# Mutating a minibinder against a cyanobacterial HEAT repeat protein

Target, a HEAT repeat domain-containing protein from Cyanophyceae: MLTPSDSKLSKQQQILSAVSEEEQLKQQRIQEVLLLIDSLFQREETTFRIIIDCLYDVGSLNLINKKFPRRNLNFIMKAIARFSKPIFRVYALYWVKKNSPKLITNWLASKVKF

Starting design, a 75-residue minibinder: MREALISFFAAFRRAFRRFAEDALRQLDDDDDDDDDDDDDEDDRRIVEESTERIERALEHFKNKMLELLRRLEAQ

Backbone model:
């Protein structure tokens, strides 16, 4: 004859299993969000390239004109900046694609409890 | 959450606009030497064109992020 405590223990295991299953569903949902955000960042590479290029163009121009107002040195520094632009673009795009989806997903997970 | 996204993009646009205005102001202040007006006009064009392009790109990406969030919140 089974005791009531055995029946209670079985019920507690069922409740713990249901909570674990609910937590697994939440983790699956977070993974789906990460994949969606990562896919968006891959699709929007052209948009990020434009942003990065514009930041570089105005930023380098402003910095060079402030630091090197002399005509000859100014021209040389702008040429160096033009040469370095593709290198900056590649590095900045790599960093954005690698880091931004994780940061945004973690931020969303902390603000939204599924 | 949508409000935080909108605020971030607004702050970015404001910071970039201030940065671009500083660049244009510096070009105006350095016009005392008249040897190369073409260089200043090229620099002004770059700043103005980049400002227009980045504002359109930021608005596009903002709208894409808001669209994604709306779909996620609807689920």
């Amino acid at each position: 004859m089974l005791t009531p405590s055995d029946s209670k223990l079985s019920k507690q295991q069922q409740i713990l299993s249901a909570v674990s299953e609910e937590e697994q569903l939440k983790q699956q949902r977070i993974q789906e969000v990460l994949l969606l955000i990562d896919s968006l960042f891959q699709r929007e590479e052209t948009t990020f390239r434009i942003i990065i290029d514009c930041l570089y163009d105005v930023g380098s121009l402003n910095l060079i004109n402030k630091k090197f107002p002399r005509r000859n040195l100014n021209f040389i520094m702008k040429a160096i900046a033009r040469f370095s632009k593709p290198i900056f673009r590649v590095y900045a795009l790599y960093w954005v694609k690698k880091n931004s989806p994780k940061l945004i997903t973690n931020w969303l997970a902390s603000k939204v409890k599924f | 959450m949508r409000e935080a996204l909108i605020s971030f993009f607004a702050a970015f646009r404001r910071a970039f606009r201030r940065f671009a205005e500083d660049a244009l102001r510096q070009l105006d202040d350095d016009d005392d030497d008249d040897d190369d007006d073409d260089d200043d006009e090229d620099d002004r064009r770059i700043v103005e064109e980049s400002t227009e392009r980045i504002e359109r790109a930021l608005e596009h990406f903002k709208n894409k992020m808001l669209e994604l969030l709306r779909r996620l919140e609807a689920q």

The site is largely helical. It includes a hydrophobic stretch of the target from L36 to L61, polar residues such as N62, R71 and K78, and a C-terminal patch around W107, L108 and V112. The binder meets it with two helices joined by an acidic loop.

All structures and outcomes here are computed by structure prediction, and none is measured. Each round mutates the binder and compares it with the reference, the best design so far.

## Round 1: A23Y/K64Q

A23, in the first helix, rests against target N62, and K64, in the second, against target L40. The variant's affinity is estimated to be lower than that of the starting design, which remains the reference.

Y23 reaches target L61 and N62 and hydrogen bonds to N65, while Q64 stays on target L40. Binder I46 and V47 gain contacts, and Q26 leaves target K66. The added contacts do not explain the decline, and neither mutation can be blamed individually.

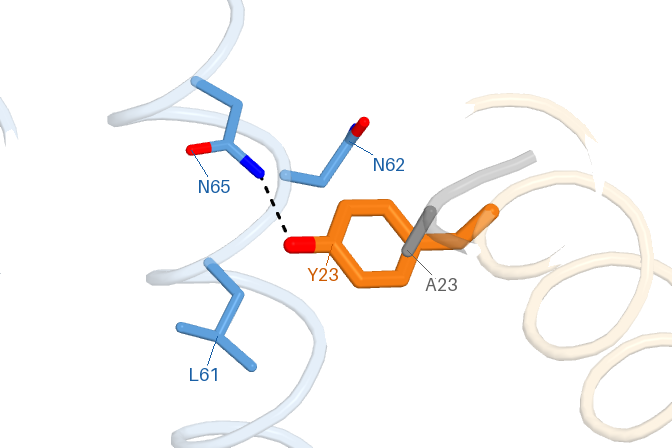
A23Y beside target L61, N62 and N65, with the old side chain gray, the new one orange and target residues blue. Each close-up shows one of several predicted models, with close polar atoms joined by dashes; the description keeps to bonds found in a majority of the models.

## Round 2: A23Q/D36R

A23 touches target N62, and loop residue D36 forms a salt bridge with target R71. The double mutant is predicted to perform better than the reference and replaces it.

Q23 keeps the contact with target N62, R36 only grazes target P69, and binder Q26 leaves target K66. Glutamine may suit its polar neighbor, but the contacts offer no clear explanation, and the two effects cannot be separated.

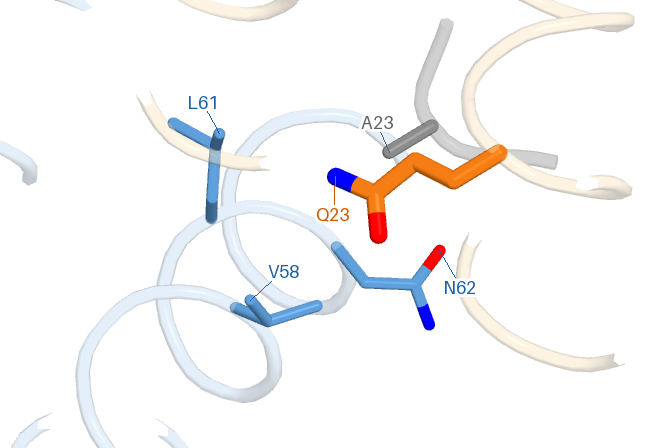
A23Q with target V58, L61 and N62.

## Round 3: D33E

D33 sits in the loop without a lasting target contact. After D33E, the predicted affinity is about the same, and the reference stays.

E33 also remains clear of the target. A longer side chain with the same charge probably matters little here.

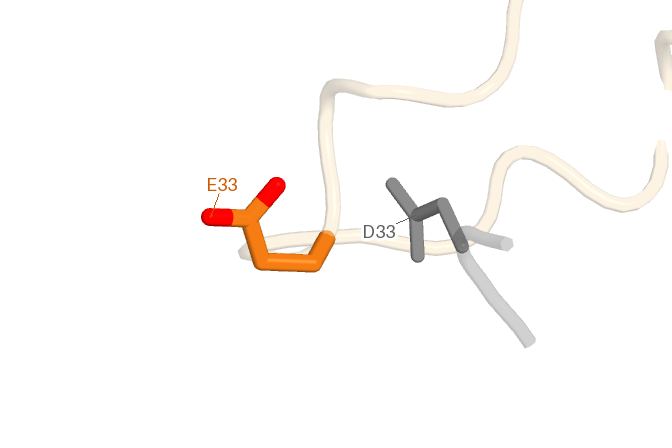
D33E, with the old binder laid onto the new pose and no target residue near enough to draw.

## Round 4: K64G

K64 lies against target L40 and E44. K64G presumably makes the binder inferior to the reference and is dropped.

G64 hardly reaches target L40, and binder L72 loses a backbone hydrogen bond to target R29. Lysine offers a carbon chain to the leucine and a positive charge near the glutamate, whereas glycine offers neither and tends to weaken helices. Q64 in round 1 also lacks the charge, though its effect is not isolated.

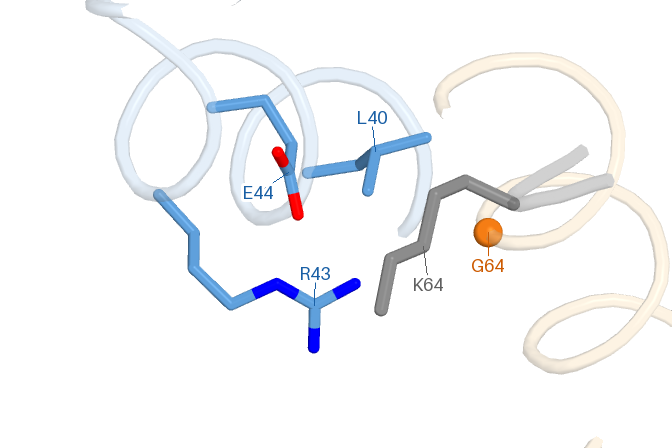
K64G with target L40, R43 and E44.

## Round 5: L68V

L68, late in the second helix, contacts target L36 and I37. In predicted binding, L68V is neither a gain nor a loss, so leucine stays.

V68 only brushes target L36 and L40, and the bond from binder L72 to target R29 disappears. Close packing at position 68 appears dispensable.

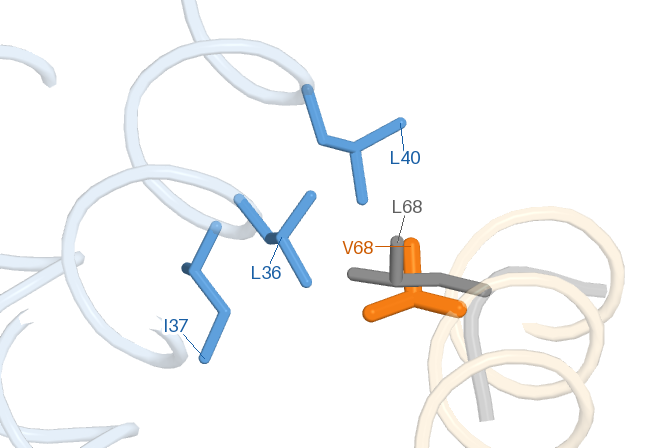
L68V with target L36, I37 and L40.

## Round 6: D43L

D43, early in the second helix, touches target L61, hydrogen bonds to N65 and forms a salt bridge with K78. The D43L variant's affinity is estimated to be far lower than the reference's, and it is discarded.

The prediction yields no reliable placement of the binder, so new contacts cannot be read. Leucine can make neither polar interaction, which suggests that the carboxylate helps anchor this end of the helix.

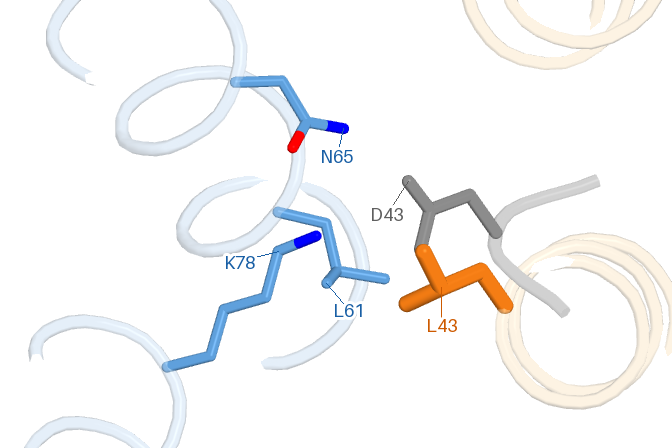
D43L with target L61, N65 and K78.

## Round 7: D35E/L72E

Loop residue D35 has no persistent partner. L72, near the C-terminus, contacts target V33 and L36, and its backbone bonds to R29. This form is predicted to perform worse than the reference and is set aside.

E35 gains a salt bridge and a backbone hydrogen bond with target R71. E72 still touches target L36 but brings its negative charge close to target E32. Repulsion and reduced hydrophobic contact plausibly outweigh the new bridge, although neither mutation is tested alone.

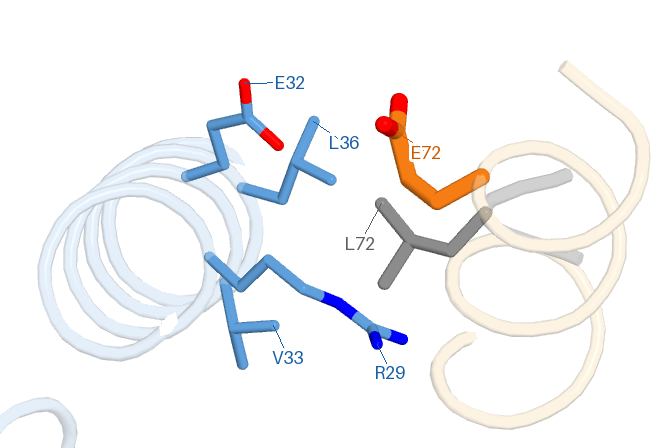
L72E with target R29, E32, V33 and L36.

## Round 8: M1V/I54V

M1 rests on target L108 and V112, while I54, in the second helix, meets target I51, C54 and L55. After M1V/I54V, the predicted affinity is much lower, and the reference is unchanged.

V1 touches target F114 instead, and V54 retains only target C54. Binder A57 and H60 lose target I50 and T47, respectively, and binder L72 loses its bond to target R29. Shortening both side chains may loosen separate hydrophobic patches, but each one's share is unknown.

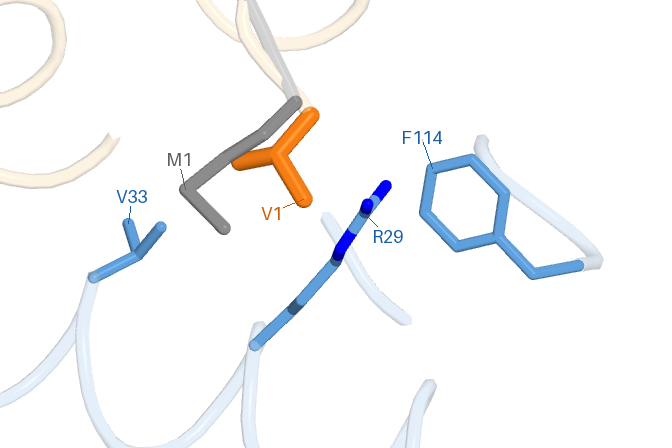
M1V with target R29, V33 and F114, the old binder laid onto the new pose.

## Round 9: I54W

I54 lies against target I51, C54 and L55. I54W presumably leaves binding on par with the reference and is not kept.

W54 holds target I51 and C54 but gives up L55. This surface seems to accept a much larger hydrophobic group without rewarding it.

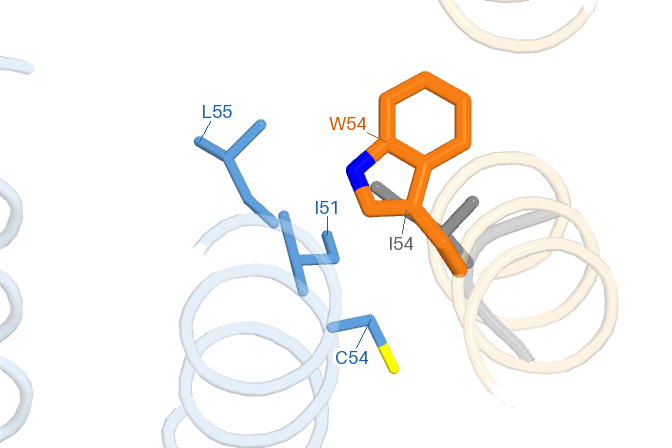
I54W with target I51, C54 and L55.

## Round 10: F16N

F16, in the first helix, contacts target L55 and V58. In predicted binding, F16N is an improvement, and it becomes part of the reference.

N16 makes no stable target contact. Binder L58 now reaches target I51, while binder I54 loses that residue, A57 loses target I50 and L72 loses its bond to target R29. Removing the ring may let the helices settle differently, though the contacts alone do not account for the gain.

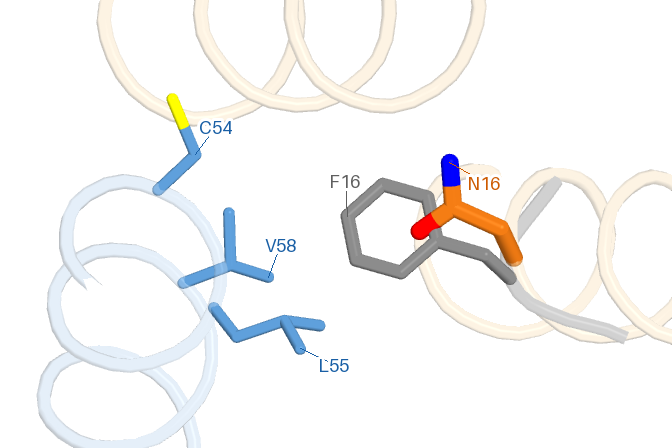
F16N with target C54, L55 and V58.

## Round 11: S50N

S50, in the second helix, touches target C54. The S50N variant's affinity is estimated to be close to the reference's, so serine remains.

N50 keeps target C54, adds V58 and hydrogen bonds to D57. The bond may only repay the cost of removing water from these polar groups.

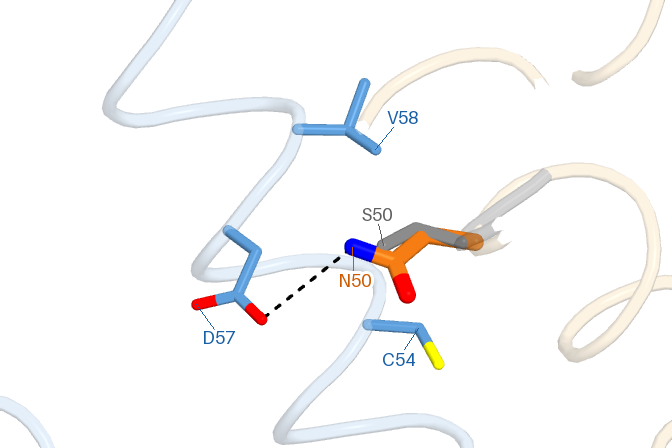
S50N with target C54, D57 and V58.

## Round 12: M1Y

M1 sits against target L108 and V112. The M1Y form is predicted to perform far worse than the reference and is rejected.

No dependable pose emerges. A rigid ring may be unable to follow the surface that flexible methionine fits. Short, branched V1 also misses these partners in round 8, so shape may matter more than size alone.

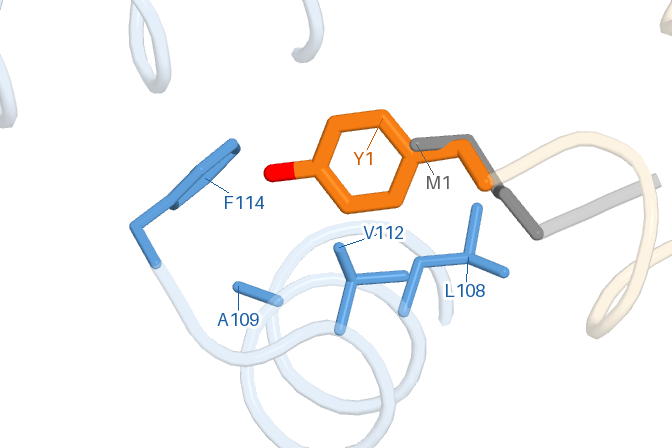
M1Y with target L108, A109, V112 and F114.

## Round 13: M1F

The reference still has M1 on target L108 and V112. After M1F, the predicted affinity is far lower, and methionine is retained.

The binder's placement is again uncertain. Phenylalanine lacks tyrosine's hydroxyl, so the shared ring, or simply the loss of methionine, is the likelier cause.

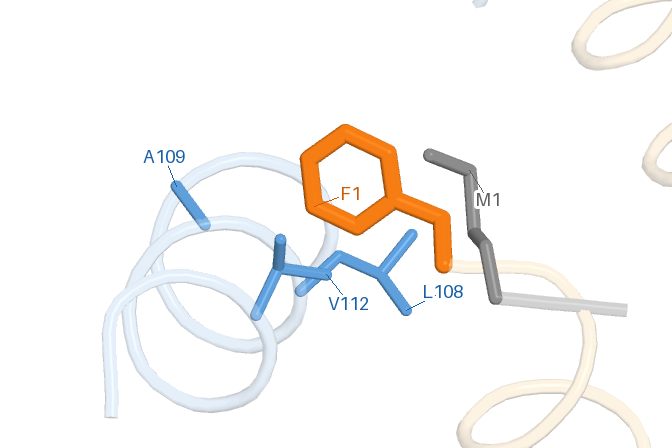
M1F with target L108, A109 and V112.

## Round 14: F8M

F8, in the first helix, has no consistent target contact. F8M presumably makes the binder superior to the reference and is carried forward.

M8 settles against target W107. Nearby, binder M1 adds target F114 and binder L5 gains target L108; farther off, binder L68 trades target I37 for L40. A flexible, sulfur-containing chain suits an aromatic face and probably helps seat the N-terminal end.

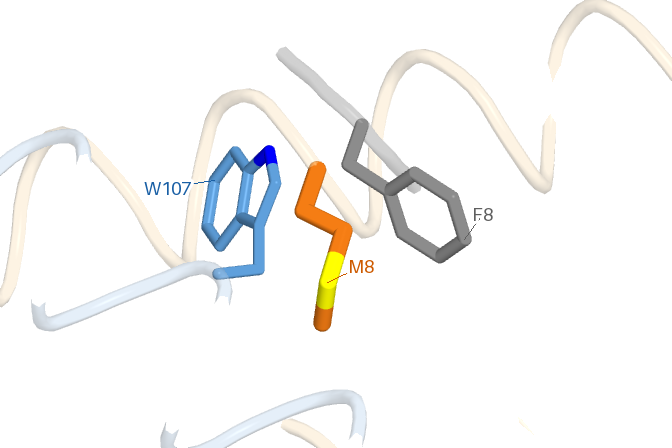
F8M with target W107.

## Round 15: D22G/D30E

D22 and D30 lie in the first helix, neither holding on to the target. In predicted binding, the pair is neither a gain nor a loss, and it is not adopted.

G22 and E30 do not engage the target either, which probably explains the tolerance.

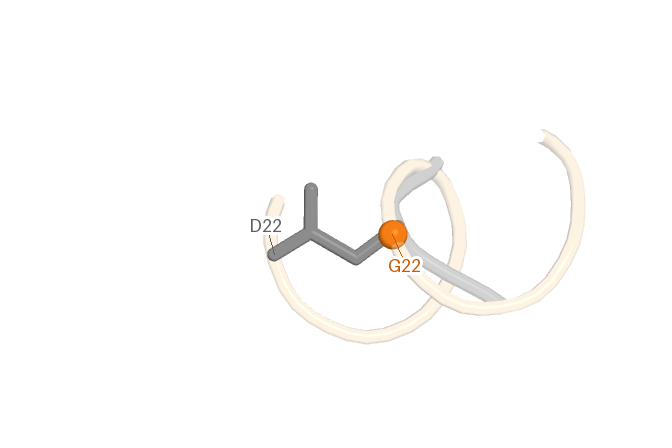
D22G, with no target residue close enough to show.

## Round 16: S7E

S7, early in the first helix, has no regular target partner. The S7E variant's affinity is estimated to be similar to that of the reference, which stands.

E7 finds no partner either. Although it neighbors binder M8, its charge apparently stays out of the interface.

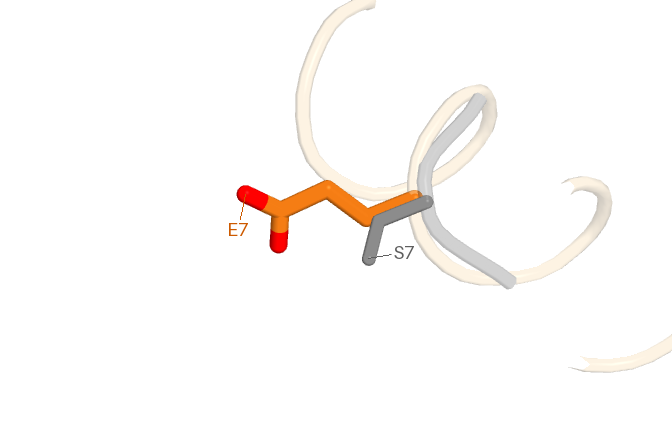
S7E, with no target residue within drawing range.

## Round 17: D29E

D29, late in the first helix, makes no sustained target contact. The D29E form is predicted to perform on a par with the reference, so aspartate stays.

E29 is likewise unengaged. Glutamate generally favors helices more than aspartate does, but no benefit shows here.

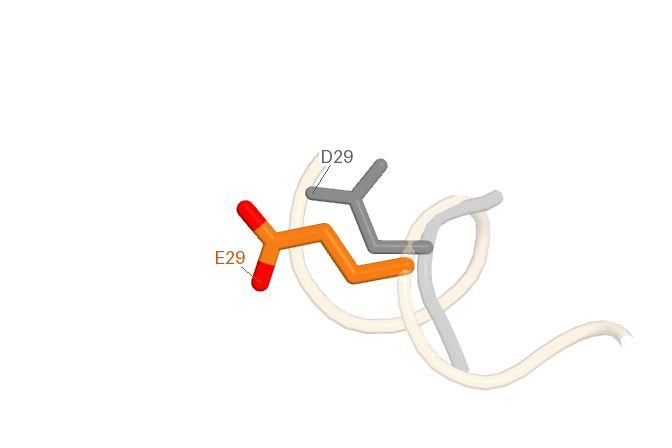
D29E, with no target residue nearby to draw.

## Round 18: S50L

S50 contacts target C54. After S50L, the predicted affinity is lower, and the mutation is dropped.

L50 touches target C54, D57 and V58. Binder M8 gains target I104 and Q23 gains target V58, but binder D43 loses its salt bridge with target K78. Similarly sized asparagine is tolerated, so the likely problem is a nonpolar group against target D57, perhaps compounded by the broken bridge.

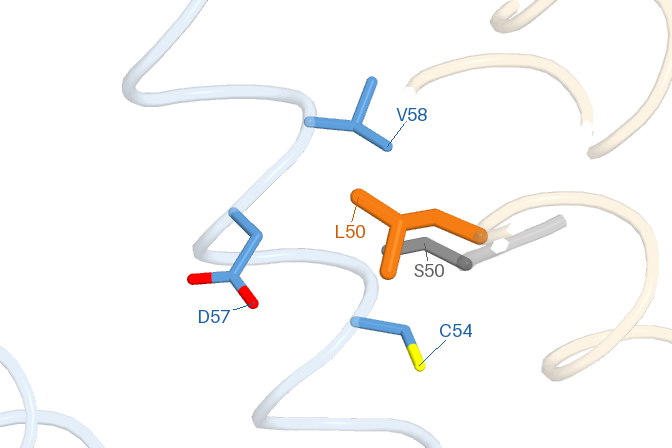
S50L with target C54, D57 and V58.

## Round 19: D30E

D30 has no lasting target contact and now changes alone. D30E presumably leaves binding level with the reference and is not kept.

E30 stays off the target. Together with round 15, this suggests that D22G also has little effect.

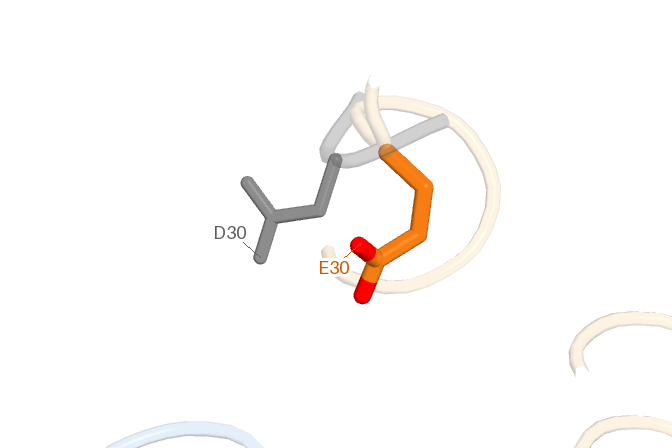
D30E, with no target residue near enough to include.

## The final design

The best design is the round 14 variant, carrying F8M/F16N/A23Q/D36R. It has a confidently modelled interface and is predicted to bind far better than the starting design.

Final sequence: MREALISMFAAFRRANRRFAEDQLRQLDDDDDDDDRDDDDEDDRRIVEESTERIERALEHFKNKMLELLRRLEAQ

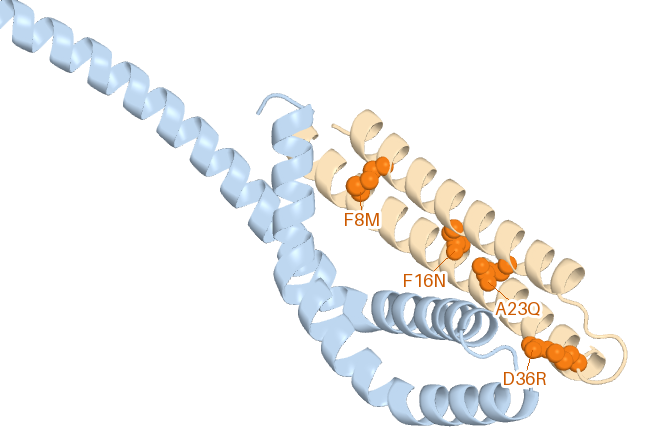
The final complex, with the target pale blue, the binder pale orange and side chains that differ from the start as orange spheres.

## What this target wants

The predictions favor flexible hydrophobic side chains at the binder's N-terminal end: M1 against target L108, V112 and F114, and M8 against target W107. Aromatic replacements at position 1 fare very poorly. They also favor a carboxylate at binder position 43, facing target N65 and K78.

Between these anchors and beyond them, binder F19, I54, L58, F61 and M65 cover the target's hydrophobic stretch. Position 54 tolerates tryptophan and position 68 valine, while the roles of F19, L58, F61 and M65 rest on modelled contacts alone. The predictions prefer lysine to glycine at 64, a polar residue to leucine at 50, and asparagine to phenylalanine at 16. Q23 and R36 are supported only as a pair, and an acid at 72, near target E32, is probably best avoided.

The substitutions tried at binder positions 7, 22, 29, 30 and 33 change little. Overall, the predictions favor side chains matched to the local shape and charge of the target, and extra contacts alone do not ensure a gain.